Substitutions in a minibinder against a Methylobacterium soli protein

The starting design is an 81-residue helical minibinder that rests its first and third helices against the strands and loops of its target, the PHA accumulation regulator DNA-binding N-terminal domain-containing protein of Methylobacterium soli. All structures and binding effects described here are computed, and none has been measured.

Target sequence: MKTKRDQPIRLIKRYGGCRLYDATAKRYVSPDDIERLTLEGVKVTVREAETGQEVTEELLPGRRMH

Starting binder sequence: SKGSGASLEEIINRAFDIMKEAQNGGDLREIYKKAKSLLDILKIAMQNDPNSKIYRDLYEILADFAKDIAEKIEEEEKKKG

Computed backbone of the complex, before any changes:
């Protein structure tokens, strides 16, 4: 089994393509909150709740430029 | 013609608006009432679509949220009494 075990990974669920929920903090969060987490060194994974698709790259710094 | 009743997207938006109200310091009793009403809608949605994992997922989030709100209301009532 090969996993990254050095840091807890923060799971964020995305609903309806845009609504973000932090299951650890039990609160609604914004893309800015995710950016803050990553700048603080927290590893974040984001999954679209309806499909299970990994969408983390869409929300990380440097990938959210539009 | 876009359909009747609460769609998944409508339920998602309502759930997150309720949580956003709480995070913005809204009236806890009003927020609790809204959460309970949406939980009733989710119960019906799960009964009509028992294979839907997304409705159950939303129900669990909102139920836990409503529990936290009720606890906060109870704590405020203790300080008043």
């Amino acid at each position: 089994m090969k996993t990254k075990r050095d840091q807890p990974i923060r799971l964020i669920k995305r609903y309806g393509g845009c609504r973000l929920y932090d299951a650890t903090a039990k609160r609604y969060v914004s893309p800015d909150d995710i950016e803050r987490l990553t700048l603080e060194g927290v590893k974040v994974t984001v999954r679209e709740a309806e499909t299970g698709q990994e969408v983390t790259e869409e929300l990380l710094p440097g990938r959210r430029m539009h | 013609s876009k359909g009747s009743g609460a769609s998944l997207e409508e339920i998602i938006n309502r759930a997150f608006d309720i949580m956003k109200e709480a995070q913005n310091g809204g009236d806890l009793r009003e927020i609790y009432k809204k959460a309970k009403s949406l939980l009733d809608i989710l119960k019906i949605a799960m009964q009509n679509d028992p294979n839907s994992k997304i409705y159950r997922d939303l129900y669990e989030i909102l139920a836990d949220f409503a529990k936290d709100i009720a606890e906060k209301i109870e704590e405020e009532e203790k300080k008043k009494g």

On binder helix 1, F16 lies among target Y15, R19, L20, Y21 and Y28, flanked by binder I12 and M19. Binder N13 and D17 make polar contacts with target R19, while binder K20 and Q23 meet target Y28. On helix 3, binder I54, D57, L58 and I61 gather around target Y15, and binder D57 and D64 form salt bridges with target K13 and K26, respectively. Each mutant is made from the running best, initially this design, and compared with it. Substitutions always refer to the binder.

1. Q23V/I54W/D57W alters both contact helices. Binder Q23 hydrogen-bonds to the backbone of target Y28, I54 rests on target Y15, A49 and E50, and D57 bonds to target K13 and Y15. The mutant is predicted to bind far worse and has no reliable bound structure. Valine cannot make the glutamine's hydrogen bond, and two tryptophans may crowd target Y15.

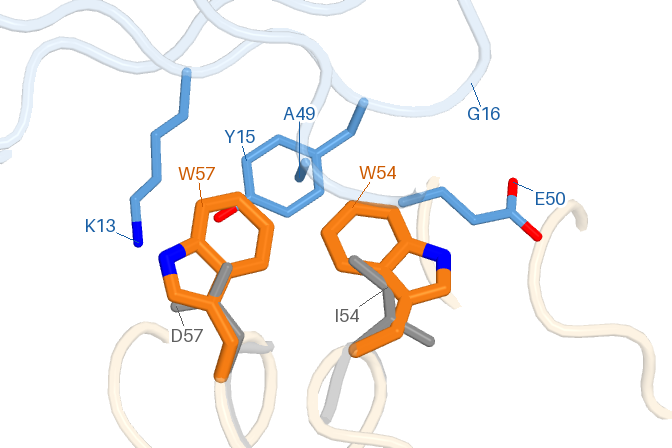
D57W and I54W, overlaid on the earlier pose, with old side chains gray, new ones orange, and target K13, Y15, G16, A49 and E50 blue. Throughout, dashed lines are the polar contacts of just the one model drawn; the text goes by what most predictions agree on, which may be fewer bonds.

2. I54E/D57N/D68S replaces two neighbours of target Y15, along with binder D68, which has no steady partner. The combination is expected to hurt. Binder E54 touches only target E50, and N57 keeps the hydrogen bond to target Y15 without the salt bridge. Trading a nonpolar contact for an acid beside another acid is a plausible cost.

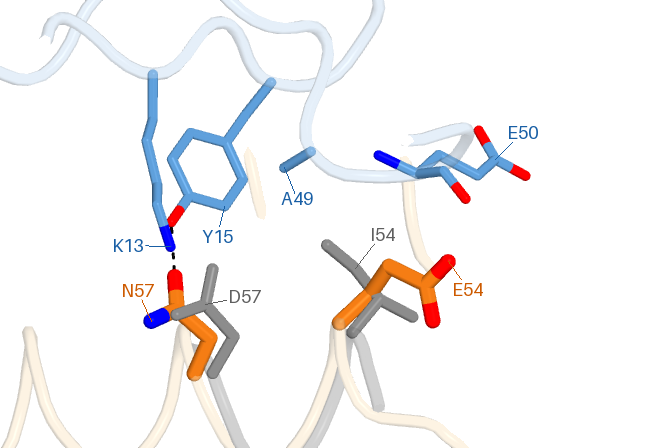
I54E and D57N beside target K13, Y15, A49 and E50.

3. F16H/D57N/I61T changes the central phenylalanine, the aspartate paired with target K13, and an isoleucine lying on target Y15 and Y21. Predicted binding is much worse, and the binder's placement becomes uncertain. Histidine and threonine are smaller and more polar than the residues they replace, so they probably cover the target's tyrosines poorly.

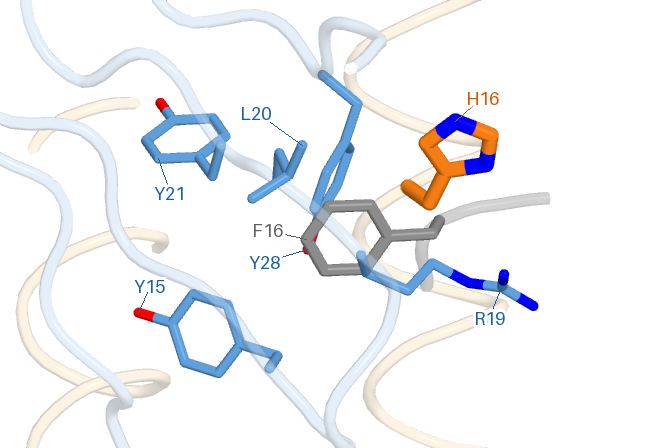
F16H among target Y15, R19, L20, Y21 and Y28.

4. In E9Q/M19I/I54V, binder E9 starts without a steady contact, M19 lies on target Y21, and I54 on target Y15, A49 and E50. This mutant is predicted to bind better and becomes the running best. Binder V54 keeps all three partners, Q9 grazes target G16 and C18, and I19 brushes target Y21 and Y28. Binder D68 gains a salt bridge to target K26, while F16 leaves target L20. The shorter side chains may let the helices settle differently, though no single substitution can be credited.

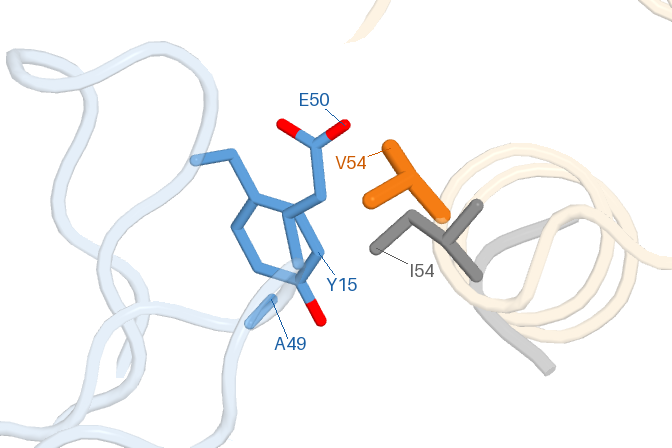
I54V against target Y15, A49 and E50.

5. Q9N/Q23F/L58V changes residues that meet target G16 and C18, R27 and Y28, and Y15, respectively. It is expected to hurt greatly. Binder N9 still grazes target G16 and V58 still meets target Y15, but F23 has no lasting contact, and the bridge from binder D68 to target K26 disappears. Losing the glutamine's bond to the target backbone may loosen that end of helix 1.

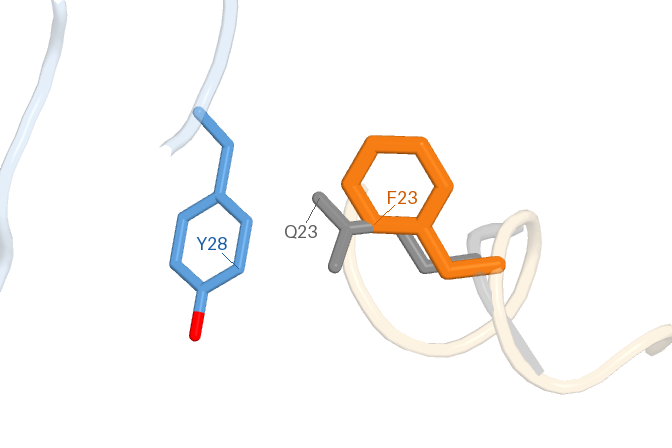
Q23F near target Y28, with the old binder overlaid on the new pose.

6. F16L/D57S/I61V shrinks three residues that all touch target Y15, including the partner of target K13. Predicted binding is about unchanged, and the running best stays. Binder L16 retains target R19, Y21 and Y28, V61 retains target Y21, and I19 now packs against that ring too. Binder S57 loses the salt bridge but still hydrogen-bonds to target Y15. In this combination the bridge seems dispensable, perhaps because the hydrogen bond and nonpolar cover survive.

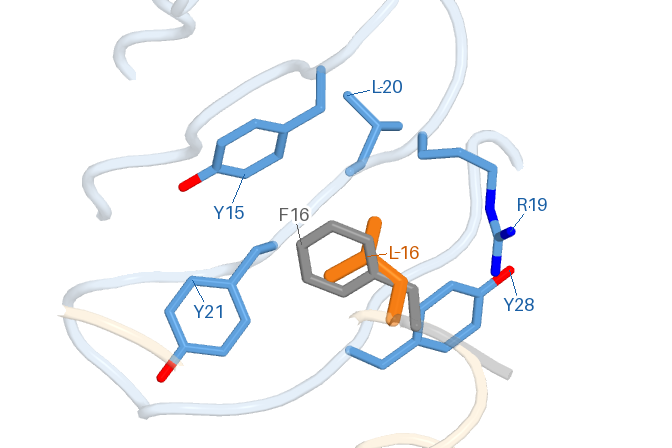
F16L among target Y15, R19, L20, Y21 and Y28.

7. D17H/D57E/L58R replaces the acids paired with target R19 and K13 and a leucine on target Y15. The mutant is predicted to bind much worse, with no dependable pose from which to read contacts. Histidine gives up the negative charge facing target R19, and arginine puts a positive charge into a nonpolar contact; either could contribute.

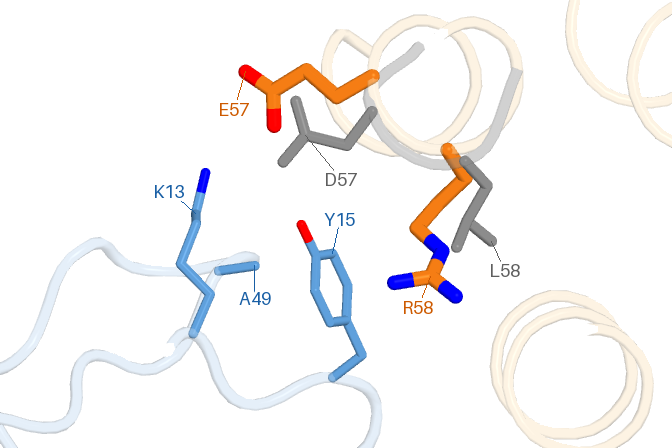
D57E and L58R, overlaid on the earlier pose, near target K13, Y15 and A49.

8. N13Y/I19F/Q23V acts on helix 1, where binder N13 hydrogen-bonds to target R19, I19 lightly meets target Y21 and Y28, and Q23 bonds to the backbone of target Y28. A large loss of binding is predicted. Binder Y13 leans on target R19 and F19 on target Y28, which V23 only skims. Both hydrogen bonds are gone, and aromatic packing apparently does not make up for them.

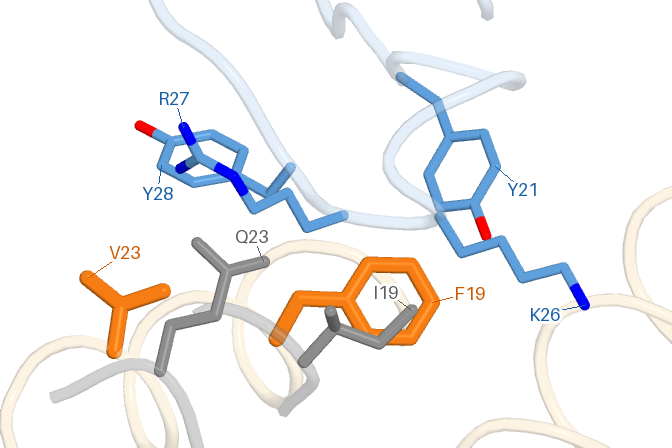
Q23V and I19F beside target Y21, K26, R27 and Y28.

9. Q9N/N13W/D57V changes a light contact with target G16 and C18 and the hydrogen-bond partners of target R19 and Y15. These substitutions are expected to hurt badly, and the binder cannot be placed with confidence. Valine offers nothing polar to target K13 or Y15, and tryptophan may be too bulky beside target R19.

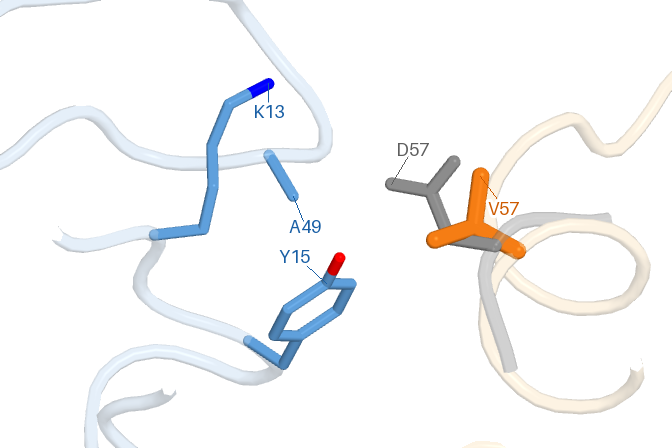
D57V near target K13, Y15 and A49.

10. Q9L/N13W/I19Y swaps the asparagine bonded to target R19 and two residues in glancing contact, one with target G16 and C18, the other with target Y21 and Y28. The mutant is predicted to bind far worse. No trustworthy pose emerges, so crowding by the two new rings is only a possible explanation.

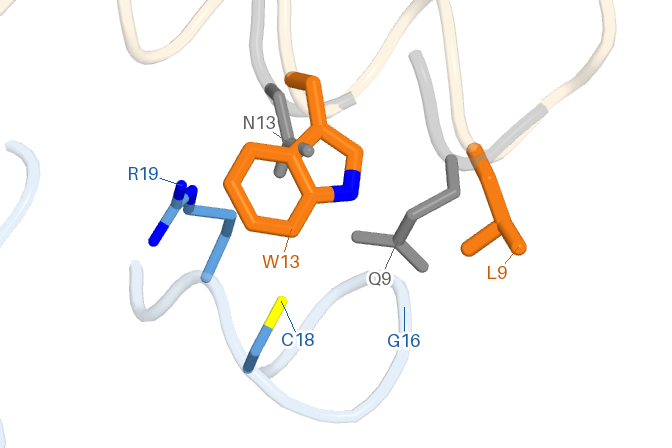
N13W and Q9L near target G16, C18 and R19.

11. Q9F/F16W/D57V replaces the glutamine near target G16, the phenylalanine amid the target's tyrosines, and the aspartate bonded to target K13 and Y15. Predicted binding falls steeply, leaving the complex poorly defined. The larger rings may not fit, while valine removes polar bonding from helix 3.

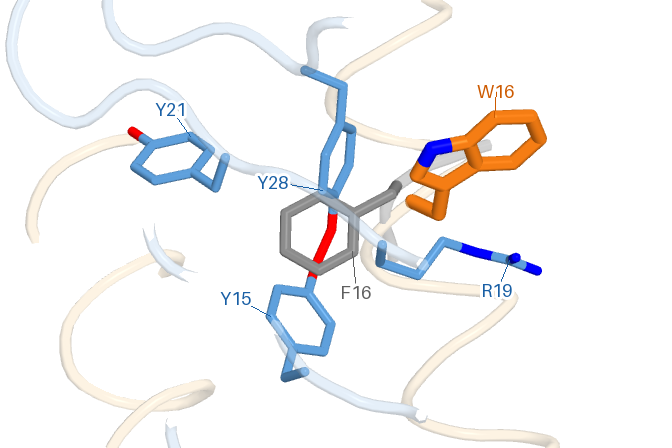
F16W among target Y15, R19, Y21 and Y28.

12. In I19V/Q23V/D57N, the outgoing isoleucine brushes target Y21 and Y28, the glutamine holds the backbone of target Y28, and the aspartate pairs with target K13. The set is expected to hurt severely, and it yields no reliable pose. Since mutant 6 tolerates losing the same salt bridge, suspicion falls more on Q23V, although its effect is not isolated.

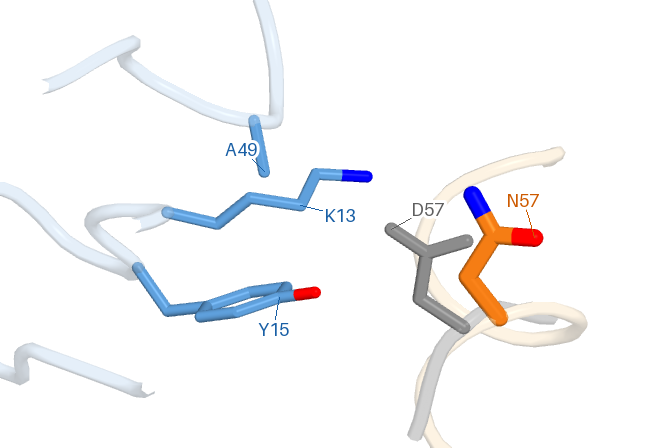
D57N, overlaid on the earlier pose, beside target K13, Y15 and A49.

13. I12M/N13W/Q23N changes an isoleucine on target Y15 and R19 and the residues hydrogen-bonded to target R19 and Y28. This mutant is predicted to bind much worse, and where it sits is unclear. Asparagine keeps the glutamine's amide but is one carbon shorter, so it may fail to reach the target backbone. The other two substitutions could disturb the fit around target R19.

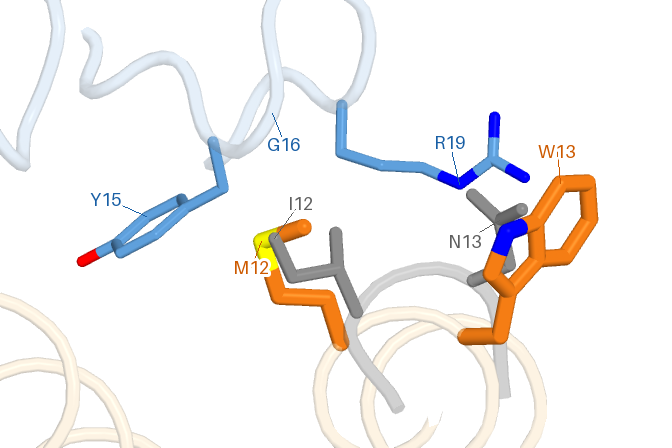
I12M and N13W beside target Y15, G16 and R19.

14. D17W/K20M/D57W replaces the salt-bridge partners of target R19 and K13 and a lysine lying along target Y28. It is expected to hurt greatly, with no well-defined complex. Putting large neutral rings where two acids faced positive charges probably costs both attraction and fit.

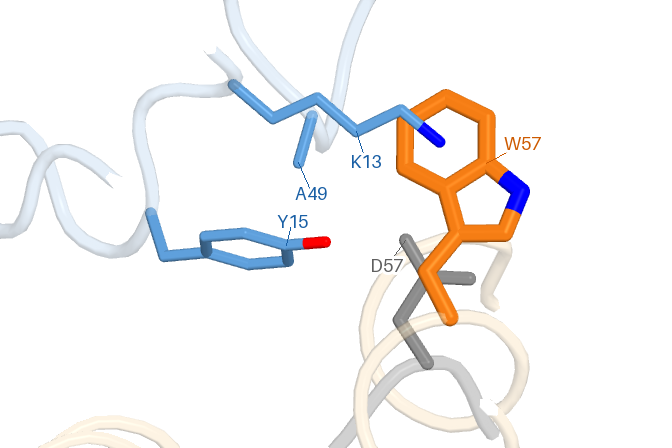
D57W beside target K13, Y15 and A49.

15. N13E/I61F/D64Q alters the hydrogen bond to target R19, the packing against target Y15 and Y21, and a salt bridge to target K26. Far worse binding is predicted. Binder E13 forms a salt bridge with target R19, but binder D17 loses its own. Binder F61 keeps both tyrosines, Q64 scarcely reaches target K26, and K20 leaves target Y28. The two acids may compete for one arginine, so the new bridge brings little to offset the losses.

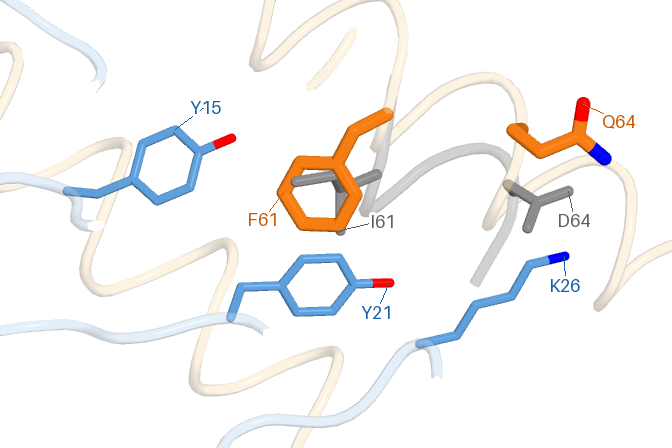
I61F and D64Q near target Y15, Y21 and K26.

16. V54K/D57L/D68N changes the valine on target Y15, A49 and E50 and the acids paired with target K13 and K26. The mutant is predicted to bind far worse. Binder K54 gains a salt bridge to target E50 and a backbone hydrogen bond to target Y15, but binder L57 and N68 offer only packing. Binder F16 loses target Y21, and binder K20 approaches the like-charged target R19. The local gains seem to come at the expense of helix 1.

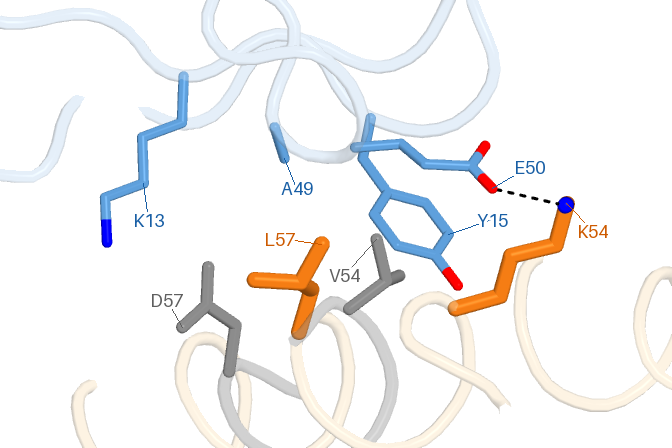
D57L and V54K beside target K13, Y15, A49 and E50.

17. I12W/N13E/I61A replaces two isoleucines that touch target Y15 and the asparagine bonded to target R19. It is expected to hurt badly, and no convincing pose is found. Tryptophan may overfill one side of target Y15 while alanine leaves a gap on another.

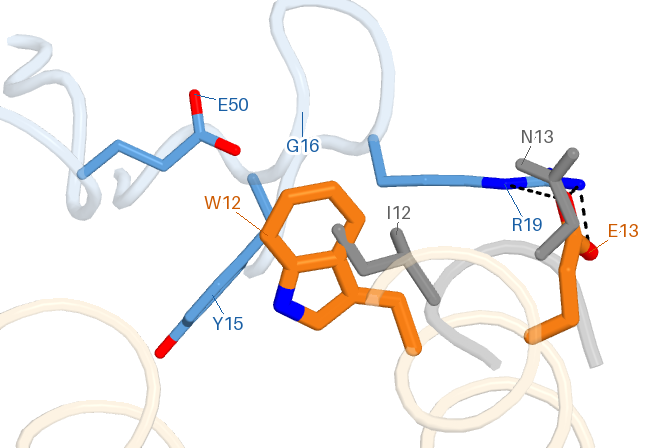
I12W and N13E near target Y15, G16, R19 and E50.

18. S4Y/L8Q/K33R changes residues in a loop, helix 1 and helix 2, none of which steadily touches the target in the running best. The mutant is predicted to bind better and is carried forward. Binder Q8 just reaches target E50, while binder Y4 and R33 make no steady contact. Packing is lost between binder N13 and target R19, and between binder V54 and target Y15. These contacts do not explain the gain.

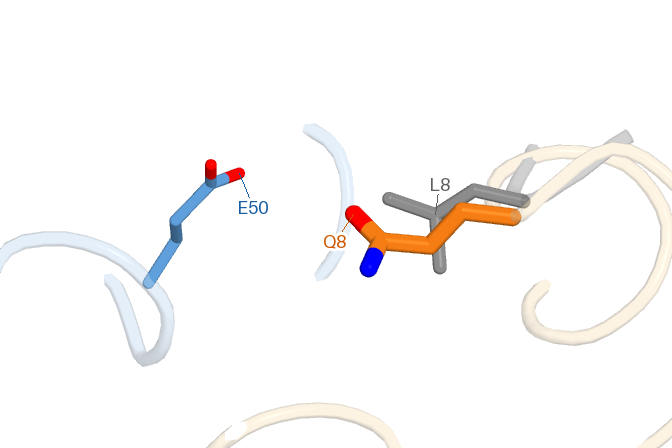
L8Q near target E50.

19. F16W/D17N/D57E enlarges the ring among target Y15, R19, Y21 and Y28, neutralizes the acid paired with target R19, and lengthens the one bonded to target K13 and Y15. Predicted binding is much worse. Binder E57 preserves the aspartate's contacts, but W16 keeps only target R19 and Y28, and N17 has no stable partner. Binder K20 and Q23 also stop packing against target Y28, suggesting that the trouble lies on helix 1.

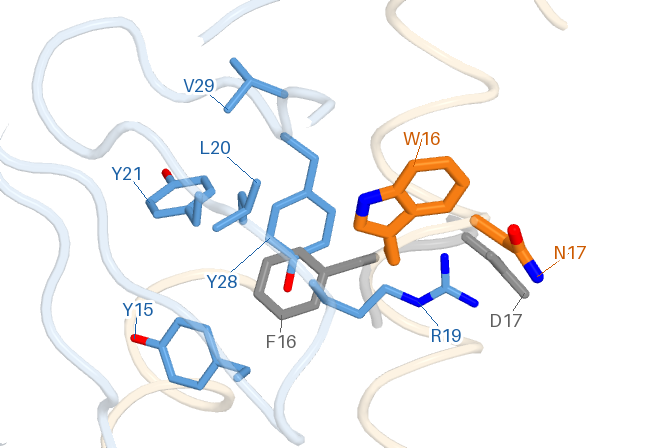
F16W and D17N among target Y15, R19, L20, Y21, Y28 and V29.

The best design overall is mutant 18, which carries E9Q/M19I/I54V together with S4Y/L8Q/K33R. It is predicted to bind far better than the starting design, and its interface is modelled with confidence.

Final binder sequence: SKGYGASQQEIINRAFDIIKEAQNGGDLREIYRKAKSLLDILKIAMQNDPNSKVYRDLYEILADFAKDIAEKIEEEEKKKG

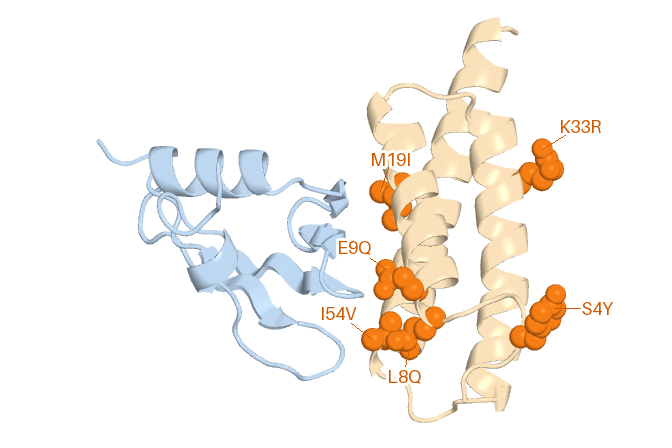
The final complex, with the target pale blue, the binder pale orange, and side chains that differ from the start as orange spheres.

The predictions favor a binder that covers target Y15, Y21 and Y28 with moderately sized nonpolar side chains. Binder I12, F16 and I61 supply that cover, helped by the side chain of binder K20, while binder V54 fits against target A49 and E50. Leucine at binder position 16 and valine at 61 are tolerated together with serine at 57.

Around this patch, the predictions favor amides and acids. Binder N13 and D17 hold target R19, binder Q23 reaches the backbone of target Y28, and binder D64 and D68 pair with target K26. Binder position 57 appears to want a small hydrogen-bond partner for target Y15, with aspartate also engaging target K13.

They disfavor tryptophan at binder positions 12, 13, 16, 17, 54 and 57, charged residues at 54 or 58, nonpolar residues at 57, and every replacement tried for binder N13, D17 or Q23. Because substitutions always come in threes, these preferences are inferred from combinations. Both predicted gains leave the central packing residues and polar partners in place, making only conservative or peripheral substitutions.